Q: A phenylalanine on a loop sits beside the leucines and valines of this site on type III pantothenate kinase from Cyclobacteriaceae.

The target sequence is: MPEGPLLVADMGSCVTYDILTAEDVFPGGVIAPGFRMRGRAMHAFTARLPEVAIARFDPVPLIGNDTISCMRSSLYYGIEFELLGYYERLKAEYPGLRVIISGGDAHYFERLVKDHIFVVPNLVLYGLNRILKYHV

The starting binder, an 84-residue minibinder, is: DEEFLSPEVRKILESFSPEKRKAVVKAVRILMSSPSPKHFLLRLAYAMLNDPAFFNALQSMSESEQEKFYRILLIVIEEIKAAQ

Computed backbone of the complex, before any changes:
């Protein structure tokens, strides 16, 4: 099977980025806050920032011009830029790297689909991740 | 081919179509060879991207079939722990 390494991005309450090398090695990964956690944190830990919910999430300008649009930009683009940044940096180290984006929020990343990036929302893989978290 | 599986797992497997049964057995083999749950999930994702029949069998499971699949994996995990 002429397959390169794999980066799995799980878009849940936390976002995880985990790599499987071409040598079948799992060297580690990254854990970051998901959409809802980011929005809630900005509201919970500041005096004046409103809570911006993912359900009201529409494409927004890259640079906001008021409080709401600034916050929406970080939610809409922040995880995308984080994922793409890891992908580009890891691709340099692991030629042929492919990406699978899964998890409950994976559908927000459909625009990233291309030859090496796959979005598989509502996947058996997503359900397995939640179950195996309890049985480590 | 299924002889390595406990009788409890084999009973649950009987409820799957041949294609889905083959996919569940493949997933169990990956689980048994994986050093951690995260390594298992990564290997499973890799196998799904590289085997369309495996991908389709897993993704076509009903909610009831998914619950049985998860139950099999949990049983296998507990059997592995008991043998250590």
């Amino acid at each position: 099977m002429p397959e390169g390494p794999l980066l799995v991005a799980d878009m849940g309450s936390c976002v995880t980025y985990d790599i499987l090398t071409a040598e079948d090695v799992f060297p580690g990964g990254v854990i970051a806050p998901g959409f809802r956690m980011r929005g809630r944190a900005m509201h919970a830990f500041t005096a004046r920032l409103p809570e911006v919910a993912i359900a009201r999430f529409d494409p927004v300008p890259l640079i906001g011009n008021d409080t709401i649009s600034c916050m929406r930009s970080s939610l809409y683009y922040g995880i995308e830029f984080e994922l793409l940044g890891y992908y580009e940096r890891l691709k340099a180290e692991y030629p042929g790297l492919r990406v699978i984006i899964s998890g409950g929020d994976a559908h927000y990343f459909e625009r990233l689909v291309k030859d090496h990036i796959f979005v598989v929302p509502n996947l058996v893989l997503y359900g397995l991740n939640r179950i195996l978290k309890y049985h480590v | 081919d299924e002889e390595f599986l406990s009788p409890e797992v084999r009973k649950i497997l009987e409820s799957f179509s041949p294609e889905k049964r083959k996919a569940v057995v493949k997933a169990v083999r990956i689980l048994m060879s994986s050093p951690s749950p995260k390594h298992f999930l990564l290997r499973l994702a890799y196998a799904m991207l590289n085997d369309p029949a495996f991908f389709n069998a897993l993704q076509s499971m009903s909610e009831s079939e998914q619950e049985k699949f998860y139950r099999i994996l949990l049983i296998v995990i507990e059997e592995i722990k008991a043998a250590q």

How do they meet?

A: All structures and outcomes here are computed predictions, and none comes from an experiment. That phenylalanine is the target's F26, and the binder's third helix lies against it and the neighbouring strands. The binder's fifth helix meets the target from V124 to H135. Edits always refer to the binder.

Q: Judge the mutant with Y46R and Q66E: does binding to the target drop?

A: No, it is predicted to climb, and this mutant becomes the current lead. In the third helix, Y46 only rests on target L20. Arginine keeps that contact, forms salt bridges with target E3 and D24, and hydrogen bonds to the backbone of G4 and T21. Position 66 touches target V124 either way. The arginine's fit to the acidic loops is the likelier cause, though the edits come together.

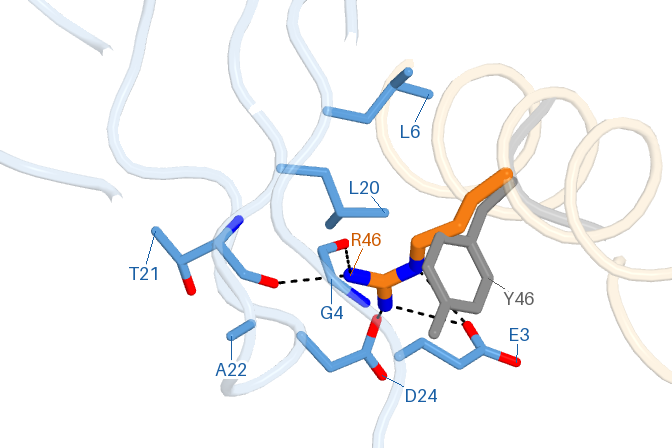
Y46R beside target E3, G4, L20, T21 and D24, with the old side chain gray, the new one orange and target residues blue. In every panel, a dashed line is a polar contact in that particular model; the discussion ignores those that don't recur across predictions.

Q: Can I order F40Y with L42F without worrying about losing binding?

A: No, predicted binding drops, so the current lead stays. Position 40 moves from target L132 to L128. F42 meets the same target residues as leucine, V8, D18, L20 and F26, but binder H39 loses target V25. The larger ring may crowd this patch, or the tyrosine may be responsible.

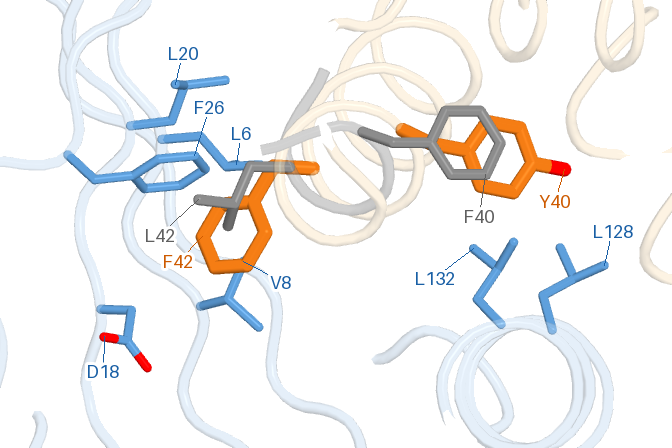
L42F and F40Y with target V8, D18, L20, F26, L128 and L132.

Q: Rate F40Y with L42D: helps, hurts, or neutral?

A: It hurts badly in the prediction, and the binder finds no reliable placement. This differs from the previous mutant only at 42, so aspartate fares worse there than phenylalanine. A negative charge probably cannot settle on a greasy patch beside the target's own D18.

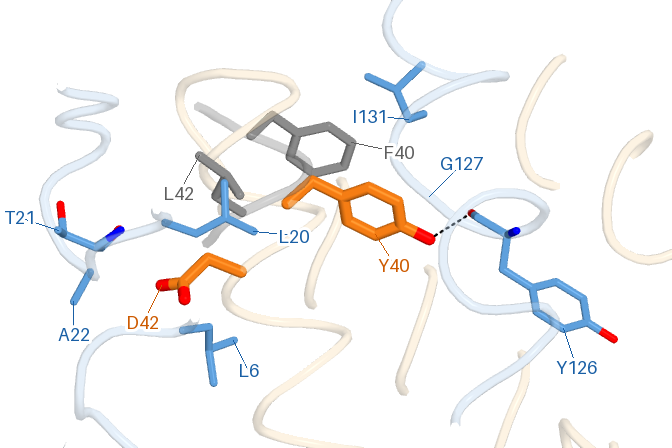
L42D and F40Y with target L6, L20, T21, Y126 and I131.

Q: How does F55W with L74D compare with the current lead in affinity?

A: It matches it closely in the prediction and is not kept. In the fourth helix, tryptophan covers target V120 as phenylalanine does. In the fifth, aspartate gives up the leucine's contacts with target I131 and H135. Those seem dispensable, unless the tryptophan compensates.

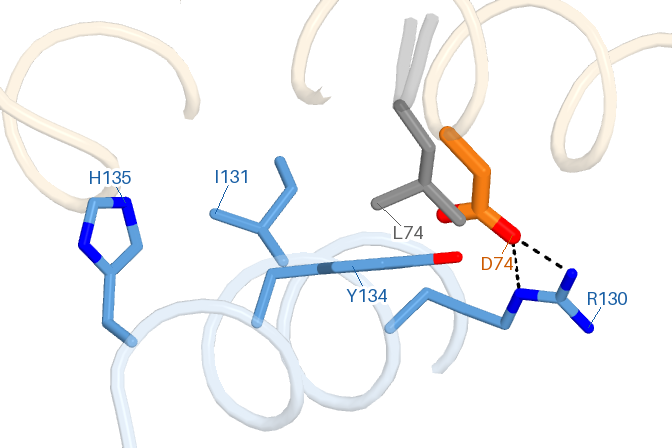
L74D near target I131, Y134 and H135.

Q: Would L41M with L74G be a stronger or a weaker candidate?

A: Neither; it is predicted to be equivalent, and the current lead stands. Methionine keeps target L128 and L132 while exchanging N129 for L125. Glycine only grazes target H135, which binder I77 now reaches. Again, position 74 appears forgiving.

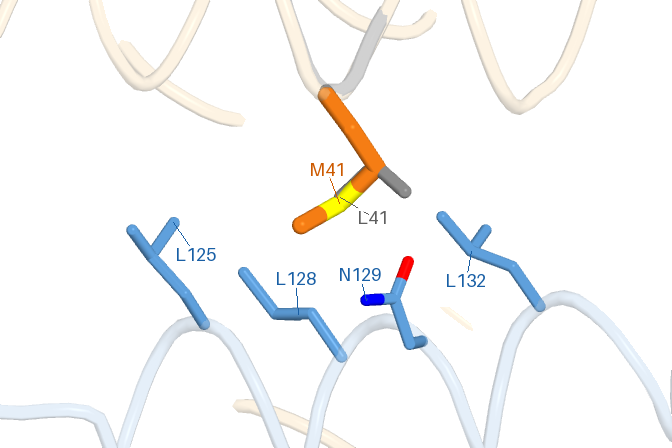
L41M among target L125, L128, N129 and L132.

Q: Judge L49V with L74D: does binding drop?

A: Yes, it is predicted to drop, so neither edit stays. L49 lies across target R98, I100 and F118, and the shorter valine no longer reaches R98. D74 here hydrogen bonds to target H135. Since L74D is tolerated alongside F55W, poorer filling of the strand surface at 49 is the likelier cause.

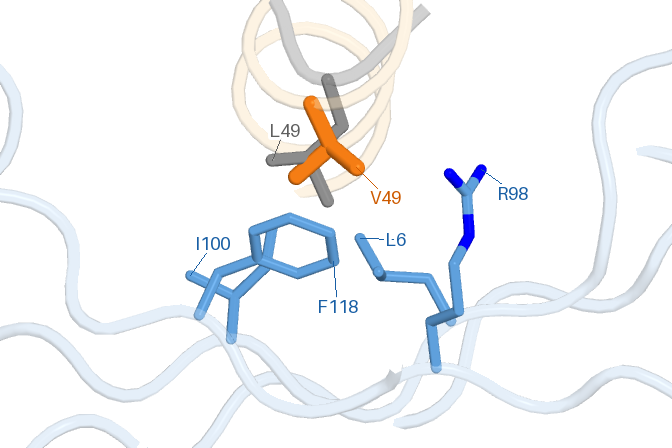
L49V against target L6, R98, I100 and F118.

Q: Can I order F69G without losing binding?

A: Yes, predicted binding holds steady, and the current lead is unchanged. F69, in the fifth helix, rests on target L128, whereas glycine makes no lasting contact. Binder M48 also loses target L125. The ring apparently adds little overall in this setting.

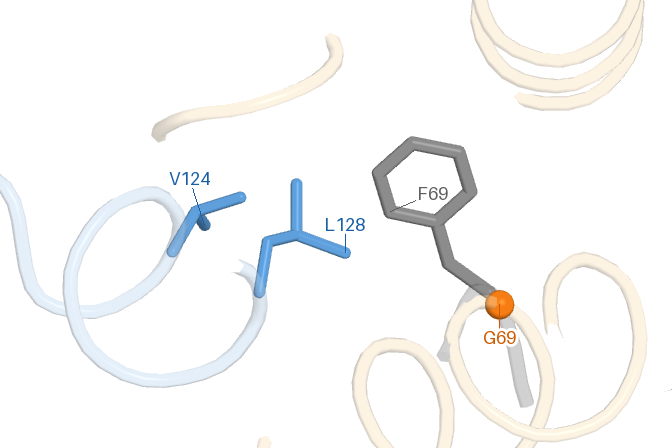
F69G near target V124 and L128.

Q: Rate P37F with F69E: helps, hurts, or neutral?

A: It hurts severely in the prediction and is dropped. P37, in the third helix, touches target V136, but phenylalanine lands on L128 and I131. E69 loses target L128, and the whole binder shifts, with F40 leaving target L132. Removing the ring at 69 is tolerated, so the new bulk at 37 or the new charge at 69 is the more plausible cause.

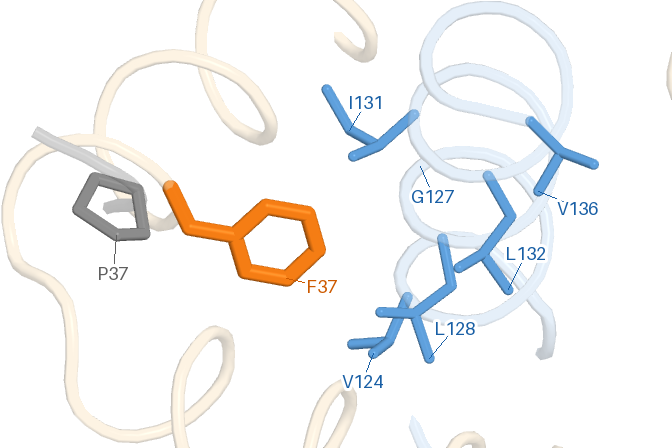
P37F with target L128, I131, L132 and V136.

Q: How does R43Q with A45E compare with the current lead?

A: It falls far short in predicted affinity and is set aside. Glutamine reduces the salt bridge with target D24 to a hydrogen bond. A45 sits just within reach of target L6, V8, I100 and L125, and glutamate presses against L125. Putting a charge into that hydrophobic space is probably costly, though the lost salt bridge may matter too.

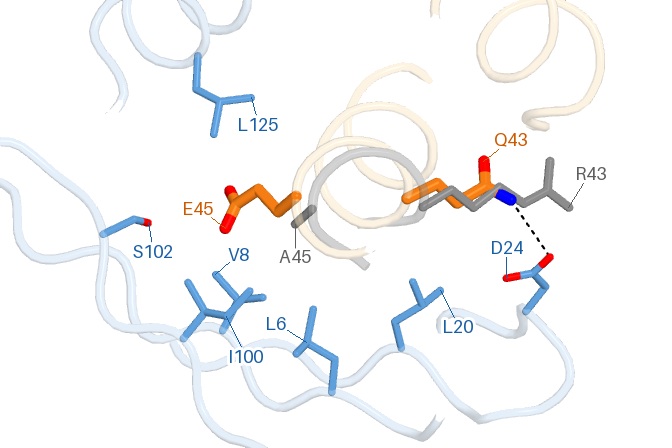
A45E and R43Q with target L6, V8, D24, I100 and L125.

Q: Would R46D with N50K be a stronger or a weaker candidate?

A: Weaker, by prediction, so the current lead remains. D46 keeps target L20 but loses the salt bridges and backbone hydrogen bonds, and brings a negative charge toward the acidic loops. K50 touches target E3 and gives up the asparagine's hydrogen bond to R98. Either loss could contribute.

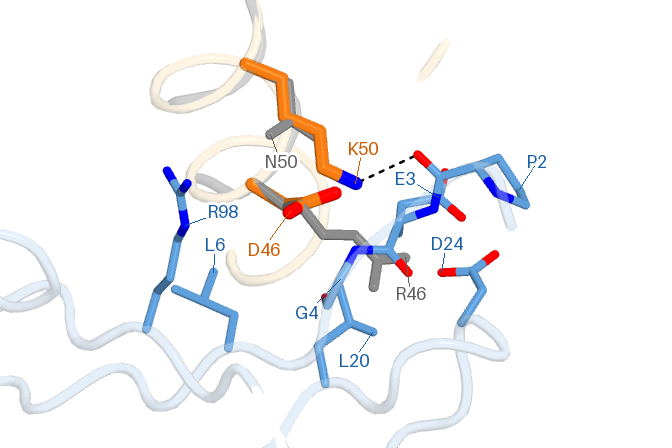
R46D and N50K with target E3, L20, D24 and R98.

Q: Judge L41Q with F54L: does binding drop?

A: No, it is predicted to rise, and both edits enter the current lead. L41 leans on target L128, N129 and L132, while glutamine hydrogen bonds to N129 and the backbone of L125. Position 54 has no stable target contact before or after. The amide plausibly satisfies polar groups that leucine and methionine cannot, but an indirect effect of F54L is possible.

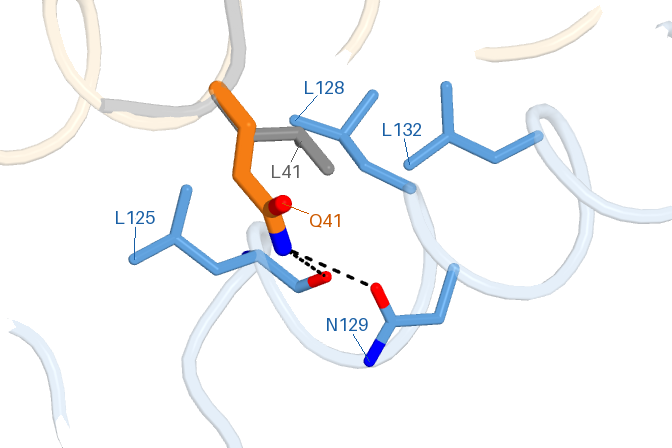
L41Q with target L125, L128, N129 and L132.

Q: Can I order F40Q with E78Q without losing binding?

A: No, binding is expected to fall, so neither is adopted. F40 now rests on target L128, and glutamine touches L132 instead. Position 78 loses only a glancing contact with target H135. A nonpolar ring probably suits these leucines better than an amide does.

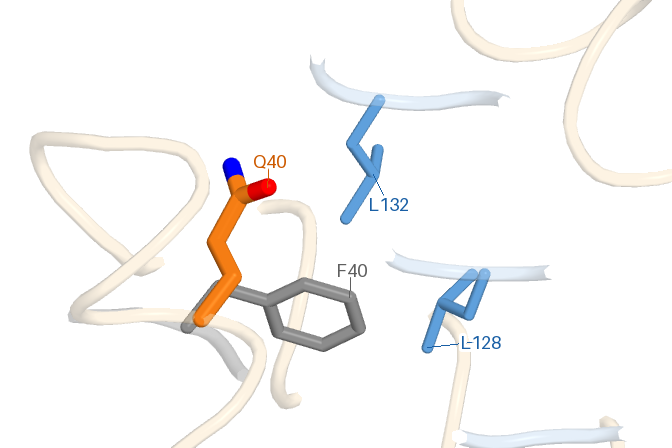
F40Q beside target L128 and L132.

Q: Rate F40Y with R46Y: helps, hurts, or neutral?

A: It hurts greatly in the prediction and is discarded. Y40 stays on target L128. Y46 touches only target L6, abandoning the salt bridges to E3 and D24 and the backbone hydrogen bonds. This supports arginine at 46, although every mutant carrying F40Y ranks lower, so that edit may share the cost.

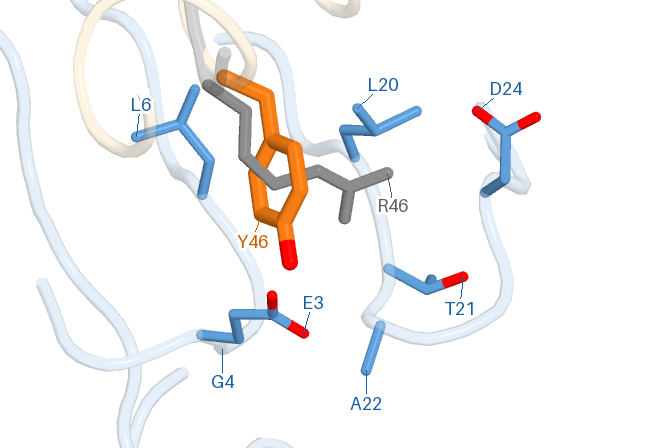
R46Y with target E3, G4, L6, L20, T21 and D24.

Q: How does F69G compare with the current lead, now that Q41 and L54 are present?

A: It outperforms it in predicted affinity and becomes the current lead. F69 here lies on target V124, and glycine merely brushes L125. Binder Q41 gains contact with target Y126, including a backbone hydrogen bond, and binder L44 regains target L125. Removing the ring may let this target loop settle against the third helix. The same edit is neutral earlier, so its value depends on the rest of the binder.

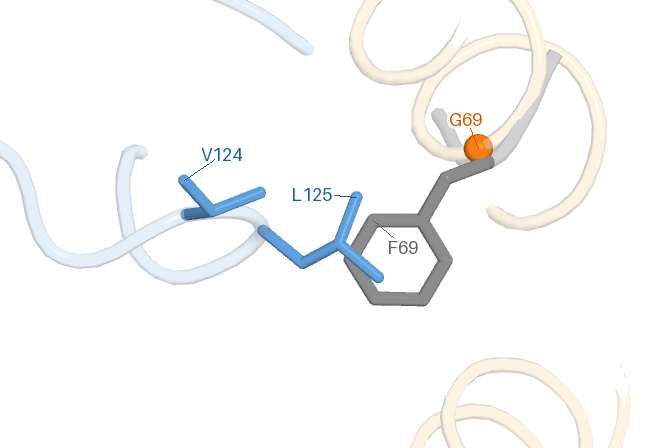
F69G near target V124 and L125.

Q: Would H39M with E66Y be a stronger or a weaker candidate?

A: Much weaker, by prediction, and it is not kept. H39 hydrogen bonds to the backbone of target D24 and lies against V25 and F26, whereas methionine only touches L20 and D24. E66 hydrogen bonds to target N122 and contacts V124, while tyrosine just skims Y126. The binder shifts and its Q41 loses target Y126. Either edit could be responsible.

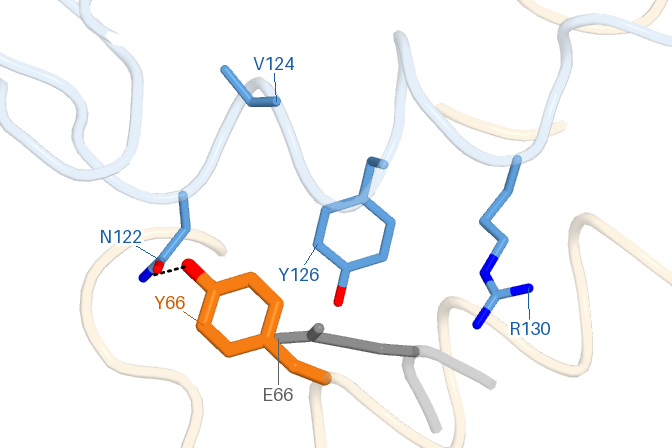
E66Y with target N122, V124 and Y126.

Q: Judge E66Q: does binding drop?

A: No, predicted binding holds steady, and E66 stays. Glutamine keeps target V124 but loses the hydrogen bond to N122. Neither that bond nor the charge seems essential, which also points toward Y46R as the source of the first gain.

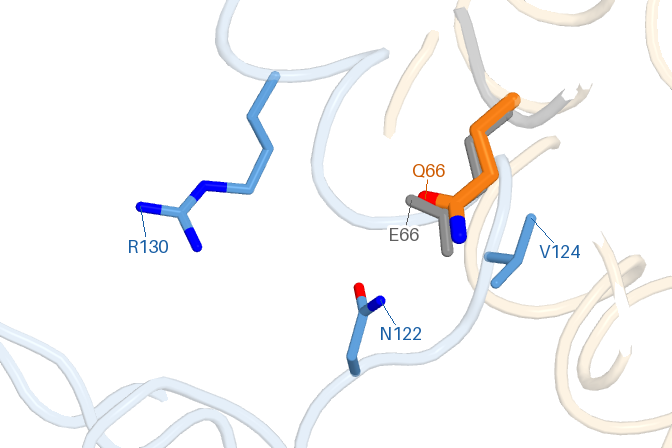
E66Q with target N122, V124 and R130.

Q: Which design is best overall?

A: The one carrying L41Q, Y46R, F54L, Q66E and F69G. It is predicted to bind far better than the start, with a confidently modelled interface.

Its sequence is: DEEFLSPEVRKILESFSPEKRKAVVKAVRILMSSPSPKHFQLRLARAMLNDPALFNALQSMSESEEEKGYRILLIVIEEIKAAQ

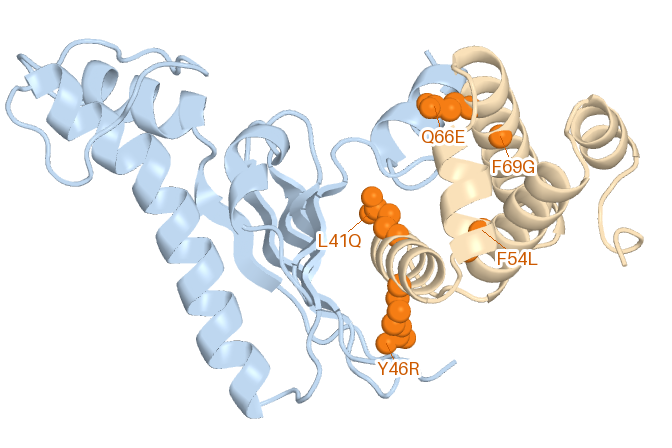
The whole final complex, with the target pale blue, the binder pale orange and side chains that differ from the start as orange spheres.

Q: What does this target want from a binder?

A: The predictions favor an interface carried by the binder's third helix, though most edits come in pairs, so single positions remain inferences. They favor arginines at 43 and 46 facing target D24, with R46 also reaching E3. Binder H39 holds the loop beside target F26, K38 pairs with target D18, and N50 bonds to target R98.

On the target's hydrophobic surfaces, they favor leucine at binder positions 42 and 49, a small alanine at 45 and phenylalanine at 40. Near the target's L125 and Y126, they favor a hydrogen-bonding glutamine at 41, with glycine at 69 once Q41 and L54 are in place. Position 66 accepts glutamate or glutamine, and 55 and 74 appear tolerant.

They argue against acidic side chains at binder positions 42, 45 and 46, shortening 49, and adding polar groups at 40. Large rings at 37 or 66 also warrant caution, since each appears in a mutant that shifts the whole binder.